# Mutating a minibinder against Rhizobium MutT

The target was the DNA mismatch repair protein MutT from Rhizobium.

Target sequence: MLSDDQSNSAIPTAARDIQQAGAICYRRNGSGQLRVLLVGSRRNGRWGVPKGHLDPGETTSQAAGRESFEEAGVVGDVETTIFGSFSYHKDSSPHHYHVTVHLLQVAEAQLDFPEKGTRKQKWFPLKVAIRDAAQPGLRALLSRLEGTQL

Starting minibinder: ERFFNRRGRRRRRRRLRYSRQYARYRRRYILRRLANGQFNRRELRRAIRQFLAILAPIRARARALQQ

The two are predicted to dock like this:
Amino acid sequence: MLSDDQSNSAIPTAARDIQQAGAICYRRNGSGQLRVLLVGSRRNGRWGVPKGHLDPGETTSQAAGRESFEEAGVVGDVETTIFGSFSYHKDSSPHHYHVTVHLLQVAEAQLDFPEKGTRKQKWFPLKVAIRDAAQPGLRALLSRLEGTQL
Amino acid sequence: ERFFNRRGRRRRRRRLRYSRQYARYRRRYILRRLANGQFNRRELRRAIRQFLAILAPIRARARALQQ
Repeated sequence: MLSDDQSNSAIPTAARDIQQAGAICYRRNGSGQLRVLLVGSRRNGRWGVPKGHLDPGETTSQAAGRESFEEAGVVGDVETTIFGSFSYHKDSSPHHYHVTVHLLQVAEAQLDFPEKGTRKQKWFPLKVAIRDAAQPGLRALLSRLEGTQL
Repeated sequence: ERFFNRRGRRRRRRRLRYSRQYARYRRRYILRRLANGQFNRRELRRAIRQFLAILAPIRARARALQQ
């Protein structure tokens, strides 16, 4: 139950709700099909969206955009309206993580970015992203995107 | 005590560096699209608003590191 950042032995900790923000990063190909960028978890490589904690004073849309750049190197237009949310649990933590999700229309993908090389990343056809995303709640949000006019 | 302060300061400095990098790429994105005539007025206004929203946290983090 320890992370690399912990300096002490495992400490029993009451479960907490941890708030995060993340983005479904999408673009359209030449035939109009939606493609979604997923990143692999650093711990186990399972597919998800870029996400993380809010910095002081950030809104969830600001954090979603920043995390998408830091983890995946993408820049684009971030919707300020919350698209939805999902929850997940880590085996290494007693905490329950709640992720507020914004849509991000990708305009550019940078070759150099903060977390380059630490996670696999891949552009998926939307139907494949719905199947391969690790968290059931994220799969539900991606399914909802399939029915959404963008 | 000092180890924890140094570790926190190093983490905050790294976060500031990443925020500055993000701001640079957002600025370049806006300028490139503007030069190519790829903004309508609503899109440009939104892009500028998003960019300015990045700058306030950068100022706050820089001030915190001066302490």

Every structure here was modelled, and every binding outcome is a prediction drawn from the modelled interface, not a measurement.

## Trial 1

The starting design, the first reference, received p.Arg26Leu + p.Arg61Phe. In binder helix 1, Arg26 lay against target Val75 and hydrogen-bonded to the Gly76 backbone; in helix 2, Arg61 formed a salt bridge with target Asp55.

The pair was predicted to bind worse and was dropped. Leu26 only grazed Val75, and Phe61 found no stable partner. Either lost polar interaction could be responsible.

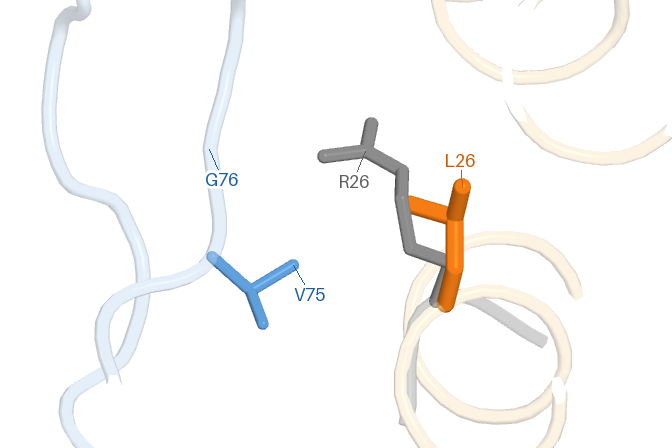
Binder p.Arg26Leu near target Val75 and Gly76, with the old side chain gray, the new one orange and target residues blue. The close-ups each come from a single predicted structure, whose polar contacts are dashed; the discussion ignores those that don't recur across predictions.

## Trial 2

The mutation p.Gln21Met replaced a helix 1 glutamine that rested on target Phe69 and Pro114.

It gave a predicted gain and became the reference. Met21 kept those contacts and also reached target Asp112 and Phe113. Its flexible, nonpolar side chain probably fitted well between the target's helix and loop.

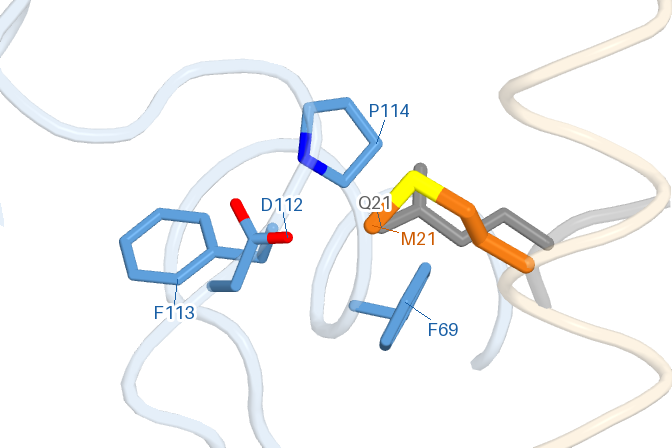
Binder p.Gln21Met with target Phe69, Asp112, Phe113 and Pro114.

## Trial 3

Next came p.Arg28Gln + p.Ala60Ile. Binder Arg28 paired with target Glu108 and hydrogen-bonded to Gln110, while Ala60 had no lasting target contact.

Predicted binding was essentially unchanged, and the reference stayed. Neither new residue engaged the target, so Arg28 seemed dispensable, perhaps because binder Arg32 also paired with Glu108.

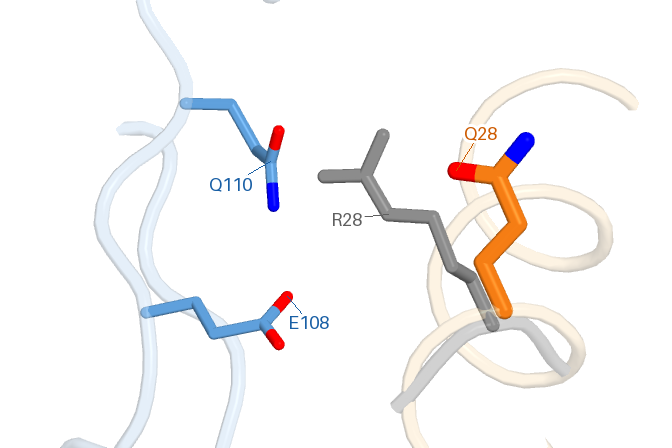
Binder p.Arg28Gln with target Glu108 and Gln110.

## Trial 4

In helix 2, p.Pro57Thr replaced a proline that made no consistent contact with the target.

The variant was predicted to bind more tightly and was carried forward. Thr57 only brushed target Asp55, while binder Ala53 settled on target Gln62 and binder Glu43 came near the like-charged target Asp77. These contacts hardly explain the gain; removing proline may have relaxed the helix.

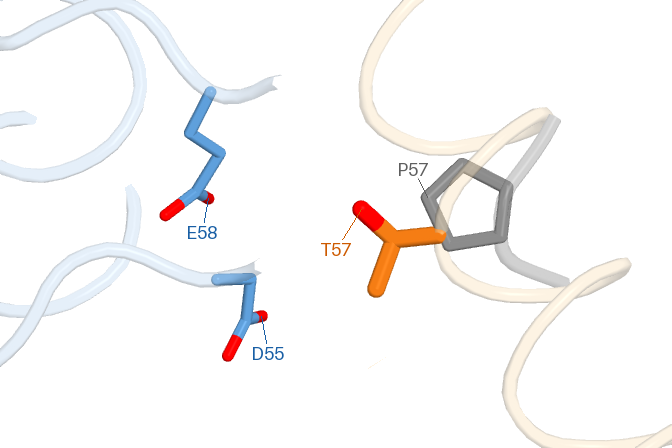
Binder p.Pro57Thr with target Asp55 and Glu58.

## Trial 5

With p.Met21Lys, a positive charge replaced the methionine lying against target Phe69, Asp112, Phe113 and Pro114.

The prediction was about level, so methionine stayed. Lys21 formed a salt bridge with Asp112, and binder Arg14 and Tyr18 gained hydrogen bonds to the same loop, while binder Tyr22 and Arg26 lost some contacts. Polar interactions apparently compensated for lost packing.

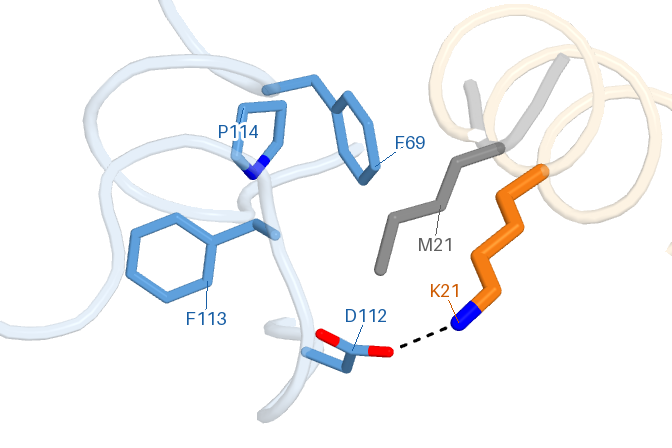
Binder p.Met21Lys with target Phe69, Asp112, Phe113 and Pro114.

## Trial 6

The mutation p.Gln50Leu altered a helix 2 residue that only lightly touched target Ser61, Gln62, Gly65 and Val78.

A large predicted loss followed, and leucine was discarded. The complex could no longer be modelled with confidence. Glutamine's light contacts do not account for this, though its amide may suit a spot beside exposed target backbone, which leucine cannot hydrogen-bond to.

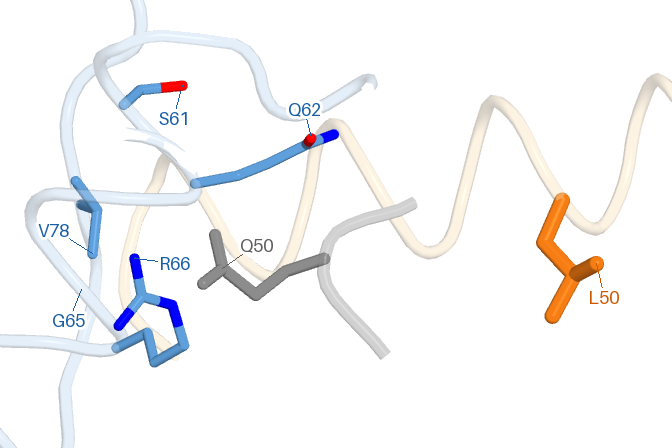
Binder p.Gln50Leu, laid onto the earlier pose, with target Ser61, Gln62, Gly65, Arg66 and Val78.

## Trial 7

This trial combined p.Tyr22Met + p.Arg33Lys. Binder Tyr22 lay across Gly65, Arg66 and Phe69 of the target helix, hydrogen-bonding to the backbone of Gly65 and Arg66. Binder Arg33 just reached target Asp77.

The variant was predicted to bind far more weakly and was set aside. Met22 still touched Arg66 and Phe69 but lacked the hydrogen bonds, and Lys33 held no contact. The binder shifted, with Arg26 and Tyr29 leaving target Val75. Losing tyrosine was the likelier cause, though it was not isolated.

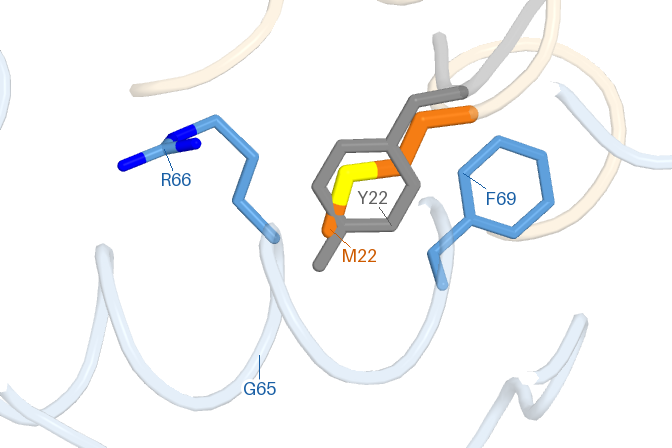
Binder p.Tyr22Met with target Gly65, Arg66 and Phe69.

## Trial 8

The mutation p.Tyr18Phe removed the hydroxyl from a helix 1 ring that sat against target Glu70 and Pro114.

Predicted binding hardly moved, and the reference was retained. Phe18 kept only the Pro114 contact, suggesting that the hydroxyl and the Glu70 contact added little.

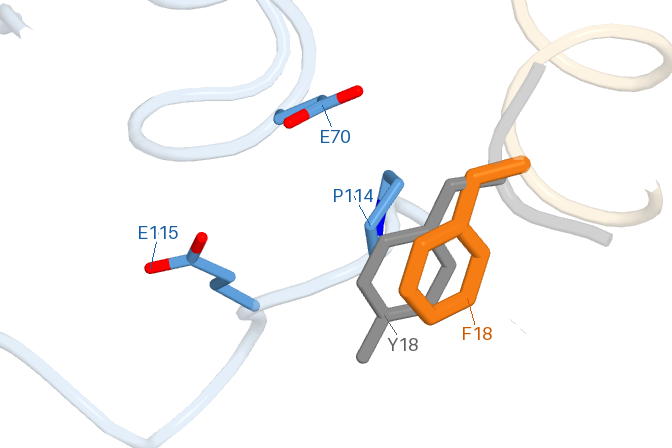
Binder p.Tyr18Phe with target Glu70, Pro114 and Glu115.

## Trial 9

Further along helix 1, p.Tyr29Arg replaced a ring covering target strand residues Val75, Gly76, Ala107 and Glu108.

The predicted effect was neutral, so tyrosine stayed. Arg29 still touched Ala107 and formed a salt bridge with target Asp77. Binder Arg17 paired with target Asp112, while Met21 lost most of its packing. New charge pairs seemed to offset the lost nonpolar contact.

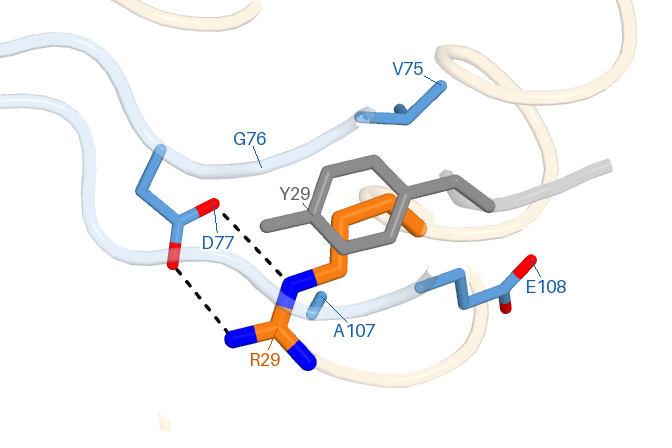
Binder p.Tyr29Arg with target Val75, Gly76, Asp77, Ala107 and Glu108.

## Trial 10

In p.Met21Gln + p.Arg32Gln, glutamines replaced the methionine nestled between target Phe69 and the Asp112–Pro114 loop, and the arginine paired with target Glu108.

Together they were predicted to impair binding severely and were not kept. Gln21 touched Phe69 and hydrogen-bonded to Asp112 but missed Phe113 and Pro114, and Gln32 merely skimmed Glu108. Reversing trial 2 probably cost something, and the broken salt bridge may have added to it.

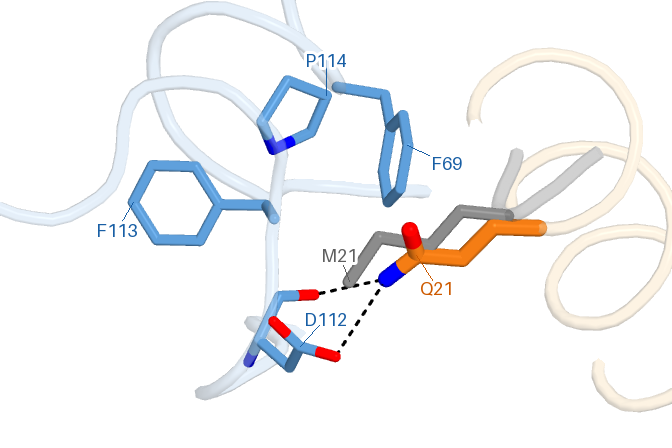
Binder p.Met21Gln with target Phe69, Asp112, Phe113 and Pro114.

## Trial 11

The pair p.Tyr29Lys + p.Gln50Glu changed the binder's ring on the target strands and its glutamine lightly touching target Ser61, Gln62, Gly65 and Val78.

This variant was predicted to bind worse, leaving the reference in place. The binder docked differently, with Lys29 paired to target Asp77 and Glu50 making no stable contact. Since arginine had been tolerated at position 29, suspicion fell on the new acid, but lysine's lost packing could also have mattered.

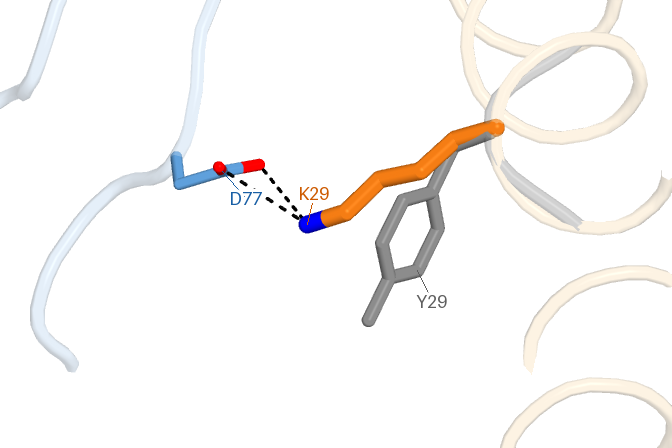
Binder p.Tyr29Lys with target Asp77, the old binder laid onto the new pose.

## Trial 12

Aromatic side chains entered helix 2 through p.Arg46Phe + p.Gln50Trp. Binder Arg46 paired with target Asp77, hydrogen-bonded to the Val78 backbone and leaned on Thr80; Gln50 sat lightly between Val78 and the target helix.

The result was a large predicted loss, and both were discarded. No reliable docking emerged. Bulky rings probably suited this polar edge poorly, though their separate effects were unknown.

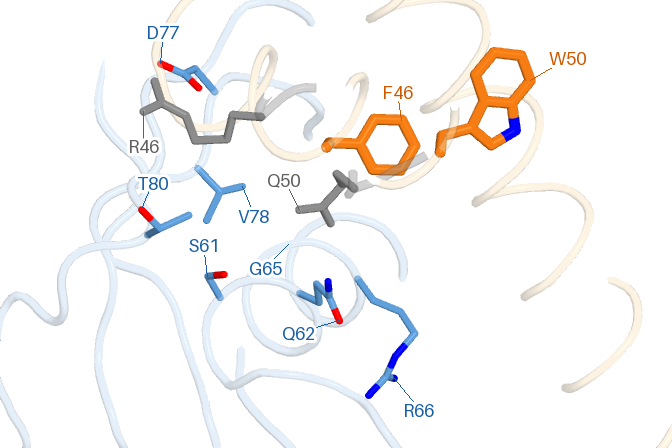
Binder p.Arg46Phe + p.Gln50Trp, laid onto the earlier pose, with target Ser61, Gln62, Gly65, Arg66, Asp77, Val78 and Thr80.

## Trial 13

The mutation p.Tyr22Trp enlarged the binder ring that lay on target Gly65, Arg66 and Phe69 and hydrogen-bonded to the backbone there.

Tryptophan was predicted to bind more weakly and was not adopted. It touched target Arg66, Phe69 and Val75 but made neither backbone hydrogen bond. Binder Tyr29 and Arg33 engaged target Asp77, while Arg46 lost it. As with methionine, packing seemed unable to replace tyrosine's hydroxyl and fit.

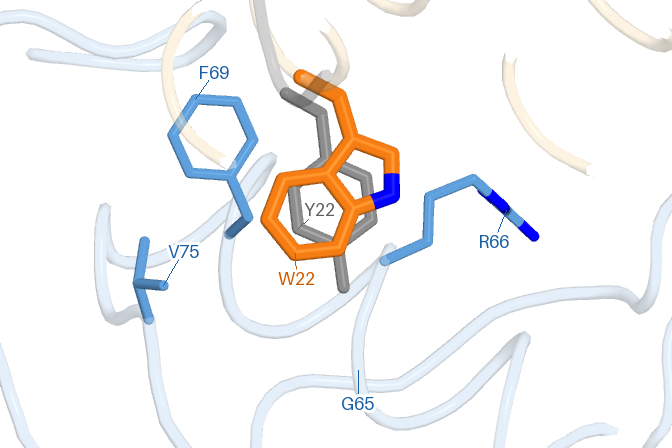
Binder p.Tyr22Trp with target Gly65, Arg66, Phe69 and Val75.

## Trial 14

Near the start of helix 2 came p.Arg41Pro + p.Glu43Gln. Binder Arg41 had no regular target partner, and Glu43 sat near the similarly negative target Asp77.

The pair was predicted to improve binding and became the reference. Gln43 lightly touched Asp77, binder Tyr29 gained a hydrogen bond to that residue's backbone, and Pro41 stayed clear of the target. Relief of charge repulsion was plausible, but proline, often comfortable in a helix's first turn, may also have contributed.

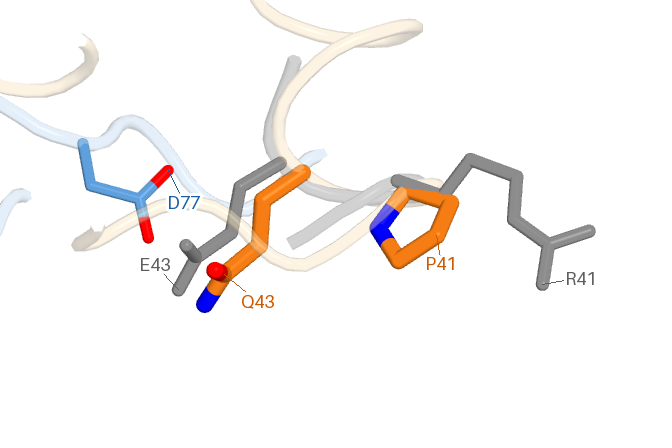
Binder p.Arg41Pro + p.Glu43Gln with target Asp77.

## Trial 15

With p.Met21Glu, an acid replaced the binder methionine contacting target Phe69, Asp112, Phe113 and Pro114.

This brought a predicted loss, and methionine remained. Glu21 retained only Phe69. It probably gave up packing and faced repulsion from Asp112, the residue with which lysine had found compensation.

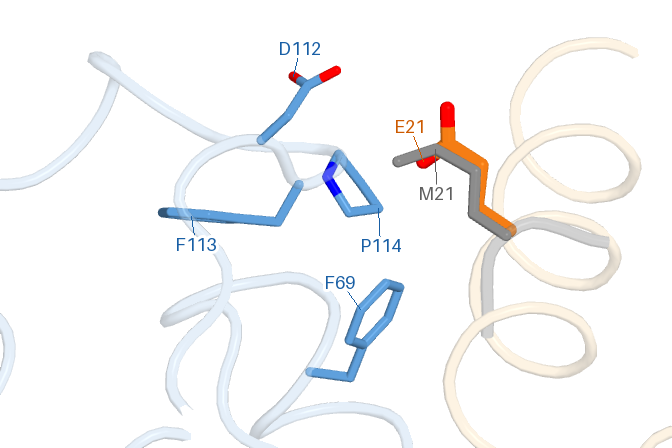
Binder p.Met21Glu with target Phe69, Asp112, Phe113 and Pro114.

## Trial 16

The combination p.Ile54Leu + p.Arg61Phe changed a helix 2 isoleucine without a persistent target contact and the arginine paired with target Asp55.

It was predicted to bind much worse and was dropped. Leu54 grazed target Gln62, Phe61 had no stable partner, and binder Tyr22 and Tyr29 lost their hydrogen bonds to target backbone. The echo of trial 1 implicated Arg61, although p.Arg61Phe was never tested alone.

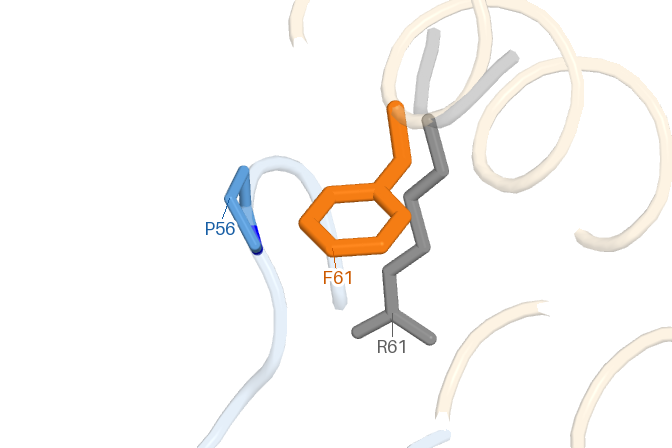
Binder p.Arg61Phe with target Pro56, the old binder laid onto the new pose.

## Trial 17

The mutations p.Leu44Ala + p.Gln66Ala shortened helix 2 side chains that had no sustained target contact.

Predicted binding stayed about the same, as did the reference. Neither alanine engaged the target, which probably explained the tolerance. Binder Arg15 gained a salt bridge with target Glu70 without evident benefit.

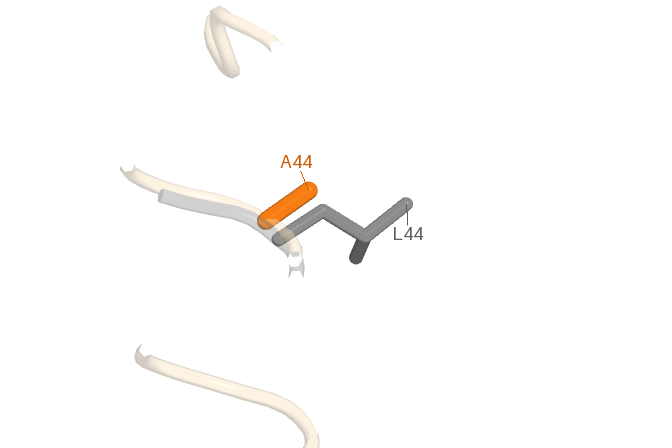
Binder p.Leu44Ala, with no target residue close enough to draw.

## What the predictions favor

The best design came from trial 14 and carried p.Gln21Met + p.Arg41Pro + p.Glu43Gln + p.Pro57Thr. Its interface was confidently modelled, and it was predicted to bind far better than the start.

Final minibinder: ERFFNRRGRRRRRRRLRYSRMYARYRRRYILRRLANGQFNPRQLRRAIRQFLAILATIRARARALQQ

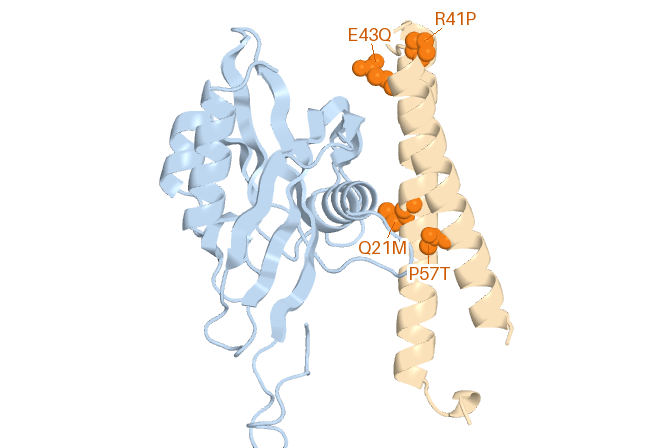
The final complex, with the target pale blue, the binder pale orange and side chains that differ from the start as orange spheres.

In binder helix 1, the predictions favor Tyr22, which both packs on the target helix and hydrogen-bonds to its backbone. Position 21 suits methionine between target Phe69 and the Asp112–Pro114 loop; lysine is comparable, while glutamine and glutamate fare worse. Position 18 accepts tyrosine or phenylalanine against target Pro114, and position 29 accepts tyrosine on the target strands or arginine reaching Asp77. Binder Tyr25, also on Phe69, went untested.

Around this core, the predictions favor keeping binder Arg26 at the target Gly76 backbone, and Arg32, Arg46 and Arg61 at target Glu108, Asp77 and Asp55, though each was changed only alongside another mutation. They also favor glutamine at binder position 50, despite its light contacts, and threonine over proline at 57. The changes to avoid are replacing Tyr22 or Gln50, trading those arginines for nonpolar side chains, and placing acids near target Asp112 or, probably, Asp77.